The target is a shikimate kinase from Flavobacteriales, an enzyme of the pathway that supplies aromatic amino acids. The site is a mostly helical surface, where exposed hydrophobic side chains lie among charged ones, with a strand and loops along its edge.

Target sequence: MGMKTWYLWGYMGSGKSSLGRAVARKHELEFQDLDELIVRESGLSVSDFIDQKGELSFRKLERQLLIEHEGFEGILSCGGGTPCYYDNADWMVEHGQTIYLSASVGWLHQRLAASRARGTKRPLLSGVADDDLAEFIAKHLFERLPFYQKAAHKIAVDKNSSDQVVAMLAELIQTK

Starting minibinder, 70 residues: MEIDYEEFLKYFRLFDADTEIARVFREIFRKAFKKLWEEDKKGKGDDDETFMELYQELYDDFKKVMKKLQ

Here is the predicted structure of the unmutated complex.
Amino acid sequence: MGMKTWYLWGYMGSGKSSLGRAVARKHELEFQDLDELIVRESGLSVSDFIDQKGELSFRKLERQLLIEHEGFEGILSCGGGTPCYYDNADWMVEHGQTIYLSASVGWLHQRLAASRARGTKRPLLSGVADDDLAEFIAKHLFERLPFYQKAAHKIAVDKNSSDQVVAMLAELIQTK
Amino acid sequence: MEIDYEEFLKYFRLFDADTEIARVFREIFRKAFKKLWEEDKKGKGDDDETFMELYQELYDDFKKVMKKLQ
Repeated sequence: MGMKTWYLWGYMGSGKSSLGRAVARKHELEFQDLDELIVRESGLSVSDFIDQKGELSFRKLERQLLIEHEGFEGILSCGGGTPCYYDNADWMVEHGQTIYLSASVGWLHQRLAASRARGTKRPLLSGVADDDLAEFIAKHLFERLPFYQKAAHKIAVDKNSSDQVVAMLAELIQTK
Repeated sequence: MEIDYEEFLKYFRLFDADTEIARVFREIFRKAFKKLWEEDKKGKGDDDETFMELYQELYDDFKKVMKKLQ
């Protein structure tokens, strides 16, 4: 039985890759991460790619790899910006199943602030002062909302435990 | 009022521009953000309906101000 491609969407910090890997491992499904595909293709980290080649080039390669990955049978974790560029959201809706992993600004802020305190560097947050981080996340999420809302399915990761989200993802994948 | 997302996204793209329109948009956005943040502190800011209500309010407020400027 052929499996559709299941595209995971969500803002940075929502847990797309960790939750997607957990579902895949538990249910013996294939899992891939679009950012990792970009890193493998280019030989550069996402941060280094954007620094050296620019965001436009990054988004072009991202779209190229997204479309070339058509027919992948499994879970594909997308970057936070993937659905927001070109016709990528519409394309994914047409060529597979889409799941938006939603979370509140406060929940995302707590996670991103903690990860920043641990030294994690995120290019999109570069230059954003700690006191401005929550407002920046809100503005960025407001900007991206129209794209995220195109997803066929939505799971709130801030209202459910990780185990509950994994079970909800598994049920969607097994019944659709 | 029904949101014209394509039109509205243009103002997000110019959020940091040095223009009167961008300054007005930032001010209205900051008001919406403050409301969102207060709901979040109450433990109710994660509701989709709350977020969409504030999004709609932001849009309506901005369109009203733009009408007066034109």

All structures and binding effects described here were computed from modelled interfaces, not measured.

The starting design laid three helices against the target, mainly along the stretch from A134 to Q149. Residues numbered above 100 belong to the target, and the others named here belong to the binder. In each round, a script mutated the best design so far, called the template.

## Round 1: F12->L and F33->L

F12, on the binder's first helix, lay against target residues K139, F142 and E143. F33, on the second, covered A134, E135 and A138. Next to the template, the double leucine variant was predicted to bind far worse and was dropped. No reliable pose emerged. Leucine is hydrophobic but lacks a ring's broad face, so packing may have suffered, though not necessarily at both positions.

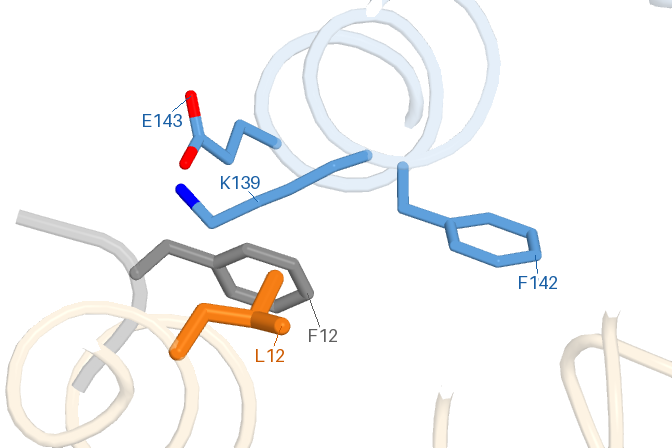
F12->L beside target K139, F142 and E143, with the old side chain gray, the new one orange and target residues blue. Throughout, dashed lines are the polar contacts of just the one model drawn; the text goes by what most predictions agree on, which may be fewer bonds.

## Round 2: F33->K, W37->H and D46->L

A turn along from F33 and its patch around A138, W37 touched V105, G106, H109 and A134. The loop residue D46 rested on K159. With the template as the baseline, these mutations sharply lowered predicted affinity and were discarded. The binder could not be placed with confidence. Putting a charged lysine against two alanines was one plausible cost.

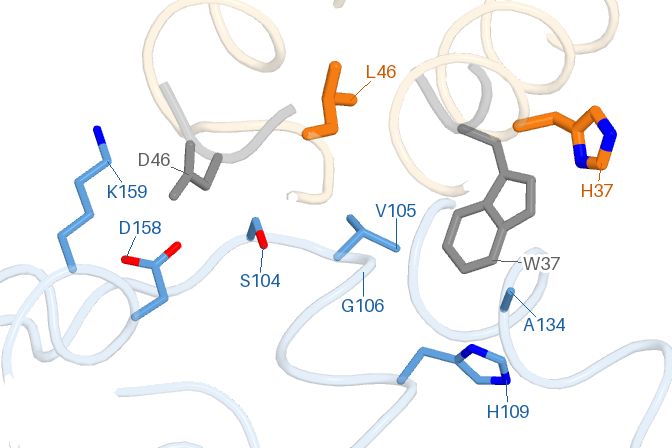
D46->L and W37->H, with target residues including V105, H109, A134 and K159.

## Round 3: F12->N and F29->I

F29, on the second helix, contacted E135, A138, K139 and F142, sharing the last two with F12. The prediction was that recognition of the target would deteriorate greatly should both be replaced, so the template stayed. The variant's pose was uncertain, but a small polar amide and a shorter, branched side chain probably covered F142 poorly.

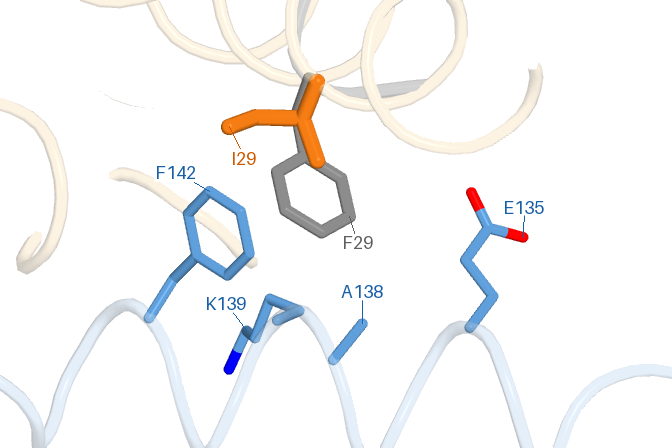
F29->I, with the variant laid onto the earlier design's pose, near target E135, A138, K139 and F142.

## Round 4: F29->P and D47->A

Here the well-packed F29 changed along with D47, a loop residue that only grazed K159. The variant was a far worse predicted binder than the template and was set aside. It had no dependable pose. Proline was the likelier culprit, since it both removed the ring and tends to disrupt helices.

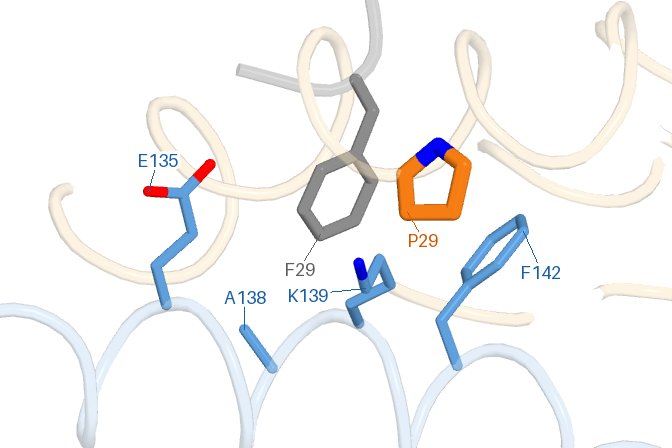
F29->P beside target E135, A138, K139 and F142.

## Round 5: F12->Q and Y55->K

Both old residues touched the target's F142. Y55, on the third helix, also hydrogen-bonded to its backbone and leaned on L145. With these mutations in place, predicted binding fell steeply, and neither was kept. No convincing complex formed, perhaps because flexible polar side chains made poor neighbors for an exposed phenyl ring.

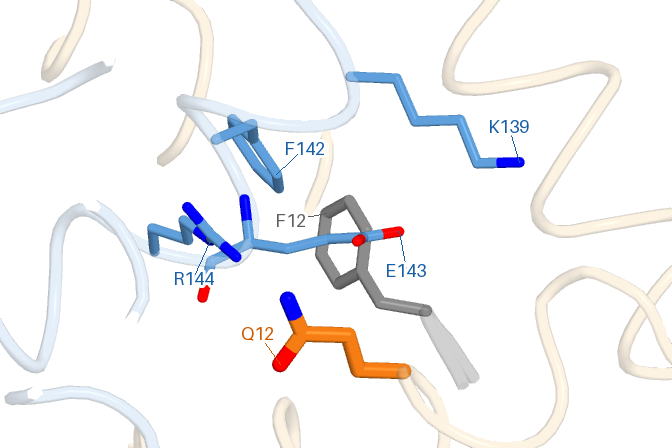
F12->Q beside target K139, F142, E143 and R144.

## Round 6: F29->Y and D46->A

These mutations added a hydroxyl to the ring facing A138 and F142, and trimmed the aspartate resting on K159. Compared with the template, the variant was predicted to bind worse, so it went no further.

Y29 hydrogen-bonded to the backbone of E135 and K139 but lost contact with A138, while A46 only brushed S104 and K159. The new bonds may not have repaid the cost of taking a hydroxyl out of water.

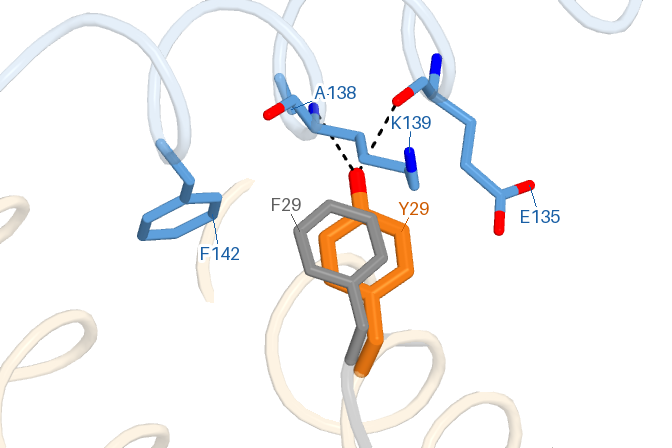
F29->Y among target E135, A138, K139 and F142.

## Round 7: D46->M and D47->Q

Both loop aspartates sat near K159, D46 against it and D47 just within reach. Replacing them kept predicted affinity about at baseline, and the template was retained. M46 skimmed S104 and K159, and Q47 skimmed K159. Apparently the two negative charges had contributed little in this arrangement.

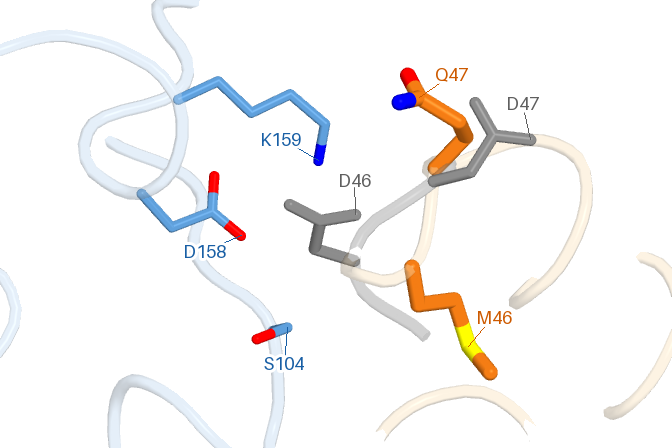
D46->M and D47->Q near target S104, D158 and K159.

## Round 8: W37->M and D46->S

The bulky W37 spanned V105, G106, H109 and A134, while D46 contacted only K159. Recognition of the target was expected to improve should both mutations be made, and the variant became the template.

M37 touched only V105, but S46 nestled against A103 and S104, hydrogen-bonded to D158 and made a backbone hydrogen bond with K154. Elsewhere, the binder's D40 gained a hydrogen bond to S104, R30 packed against E135, and L58 eased away from F142. A small, neutral hydroxyl plausibly suited the acidic D158 better than aspartate did, and the slimmer methionine may have let the binder settle. Neither was tested alone.

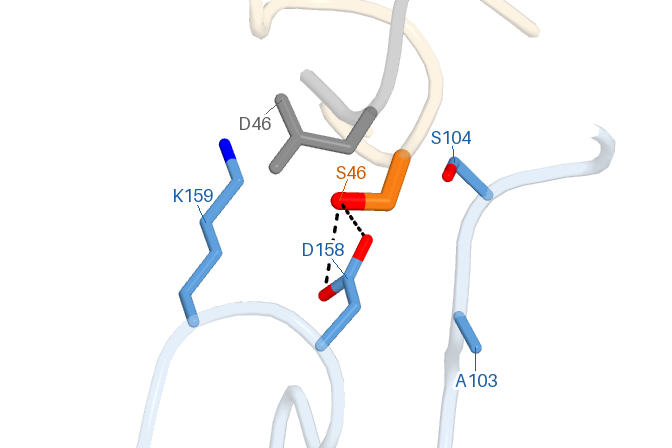
D46->S beside target A103, S104, D158 and K159.

## Round 9: F29->M and F33->S

In the new template, F29 met A138, K139 and F142, and F33 still covered A134, E135 and A138. The variant was a much poorer predicted binder than the template and was rejected. Its placement was unreliable. Losing both neighboring rings likely stripped the second helix of much of its packing surface.

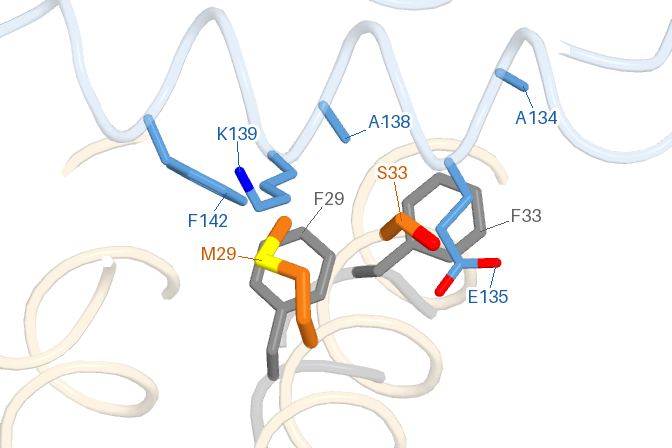
F29->M and F33->S opposite target A134, E135, A138, K139 and F142.

## Round 10: E2->P, L9->F and F51->W

E2, near the binder's N-terminus, had no consistent target contact. L9, on the first helix, touched E143 and F147, and F51, on the third, sat against L141, F142 and L145. With all three mutations in place, predicted binding rose, and they were carried forward.

P2 remained off the interface, and F9 kept leucine's partners. W51 held the old contacts and also reached V105, while the binder's L54 gained contact with F142. Larger aromatics may have filled this hydrophobic surface more completely, although the credit could not be divided.

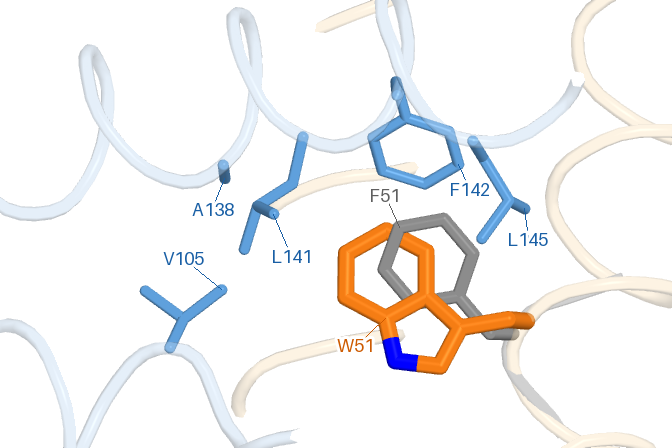
F51->W among target V105, A138, L141, F142 and L145.

## Round 11: F33->S and Y55->F

F33 lay over A134, E135 and A138, and Y55 now rested on F142, L145 and P146. Next to the template, this variant was predicted to bind far worse and was dropped. F55 kept all three of tyrosine's partners, whereas S33 scarcely reached A138. That pointed to the missing ring at position 33, without clearing the mutation at 55.

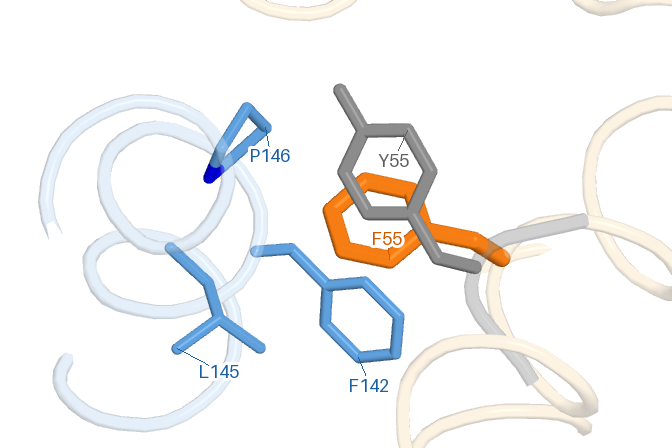
Y55->F against target F142, L145 and P146.

## Round 12: F12->Y, F15->P and D40->E

F12 and F15 both contacted K139 from the first helix. D40, on the second, hydrogen-bonded to S104 and the backbone of G106. Relative to the template, the mutations greatly lowered computed affinity, and none was kept. Without a trustworthy pose, contacts could not explain why. Proline may have distorted the helix, or the longer glutamate may have overshot its partners.

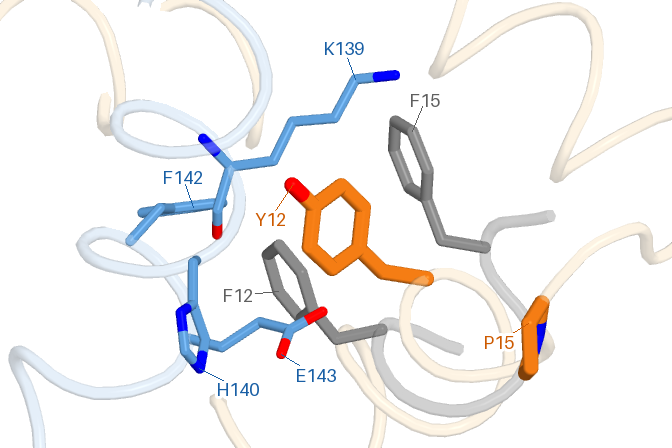
F12->Y and F15->P near target K139, H140, F142 and E143.

## Round 13: F15->Y, D48->H and L58->V

F15 leaned on K139. On the third helix, D48 formed a salt bridge with K154, and L58 lightly touched F142. Recognition was predicted to deteriorate if all three were replaced, so the template stood.

Y15 kept K139 and hydrogen-bonded to E135, H48 hydrogen-bonded to Q149, and V58 packed against F142. The salt bridge was gone, however, and its loss may have outweighed those additions.

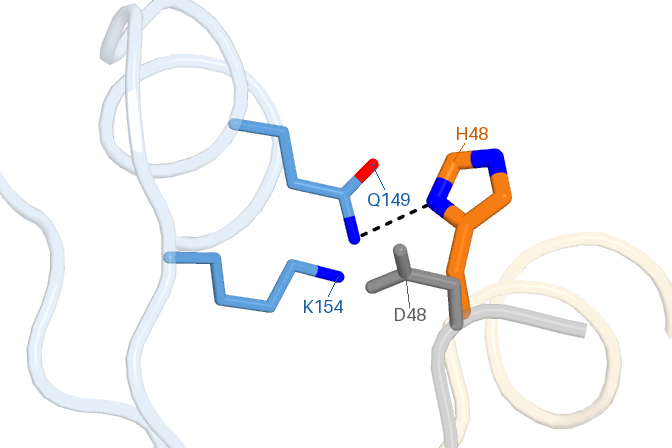
D48->H with target Q149 and K154.

## Round 14: F33->I and L36->Q

On the second helix, F33 covered its usual patch, and L36 by now touched F142. The variant was a far weaker predicted binder than the template and was discarded.

I33 contacted A138 and F142 but gave up A134 and E135, and Q36 found no lasting partner. M37 picked up G106, while S46 lost its backbone bond with K154. Isoleucine probably could not match the ring's reach, and glutamine removed hydrophobic cover.

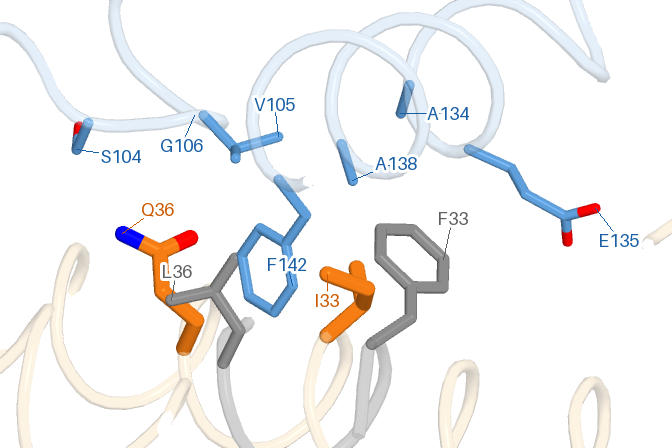
F33->I and L36->Q, with target residues including V105, A134, E135, A138 and F142.

## Round 15: F12->L, F25->L and D47->E

F12 touched K139, F142 and E143, the second helix's F25 had no regular target partner, and D47 now formed a salt bridge with K159. With these mutations in place, predicted binding stayed roughly level, and the template was unchanged.

L12 packed against F142 and E143 and made a backbone hydrogen bond with K139. Neither L25 nor E47 engaged the target steadily. The binder's F8 gained contact with F142 and F29 with E135, while D48 lost its packing against K154. Gains and losses may have cancelled.

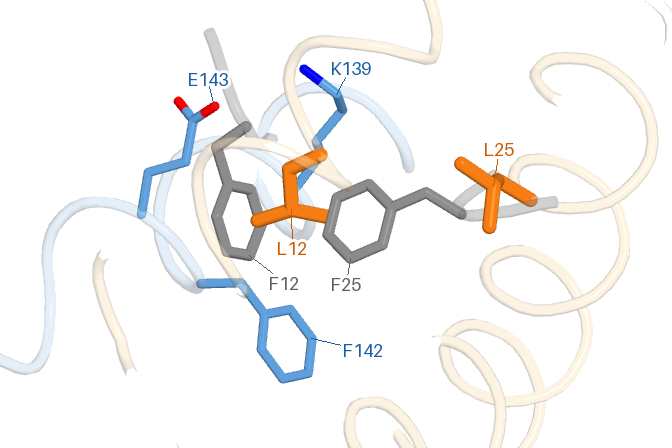
F12->L and F25->L, shown with target K139, F142 and E143.

## Round 16: F12->L and F15->V

Both first-helix rings lay against K139, with F12 also reaching F142 and E143. Next to the template, the variant was predicted to bind better, and both mutations were kept.

L12 and V15 retained those partners. The binder's D16 gained a salt bridge with K139 and F29 added E135, while D48 lost packing against K154 but kept its salt bridge. Smaller side chains may have given D16 room to approach the lysine. In hindsight, F33->L was the likelier problem in round 1.

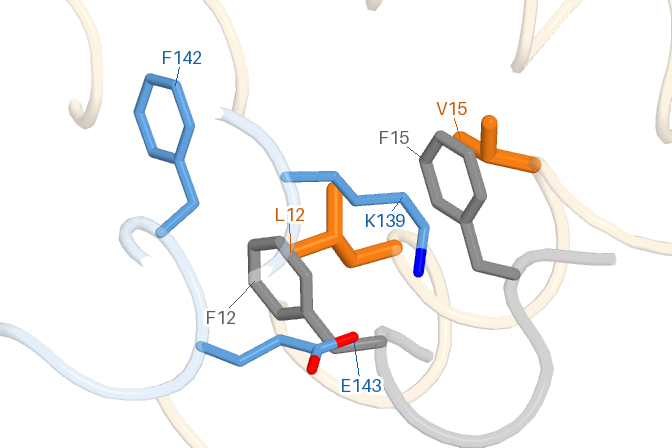
F12->L and F15->V beside target K139, F142 and E143.

## What this target wants

The best design came from round 16 and was predicted to bind far better than the start. It carried E2->P, L9->F, F12->L, F15->V, W37->M, D46->S and F51->W.

Final sequence: MPIDYEEFFKYLRLVDADTEIARVFREIFRKAFKKLMEEDKKGKGSDDETWMELYQELYDDFKKVMKKLQ

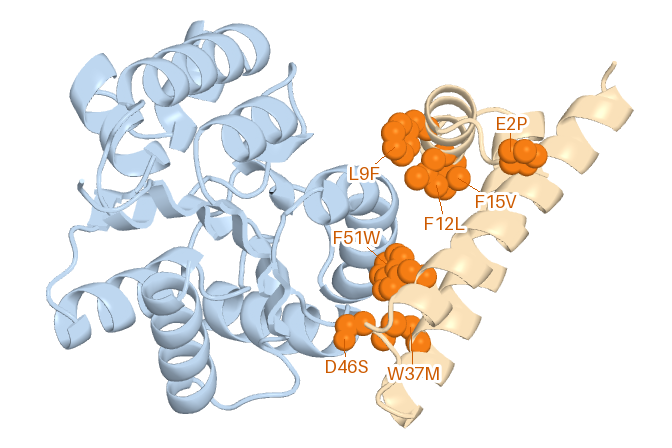
The final complex, with the target pale blue, the binder pale orange and side chains that differ from the start as orange spheres.

The predictions favor hydrophobic cover around the target's F142, supplied in the confidently modelled final interface by binder residues L12, F29, W51, L54, Y55 and L58. They favor phenylalanine at 29 and 33, over the target's small A138. Every variant that replaced either ring fared worse, though always alongside other mutations. Large aromatics suit positions 9 and 51, while leaner hydrophobic side chains suffice at 12, 15 and 37.

Around that core, the predictions favor matched polar partners: D16, D47 and D48 facing the target's K139, K159 and K154, R30 facing E135, D40 at S104 and G106, and a small serine at 46 beside D158. They argue against polar or charged replacements at 12, 29, 33, 36 and 55, against proline within the helices, and against giving up close packing or the K154 salt bridge for extra hydrogen bonds.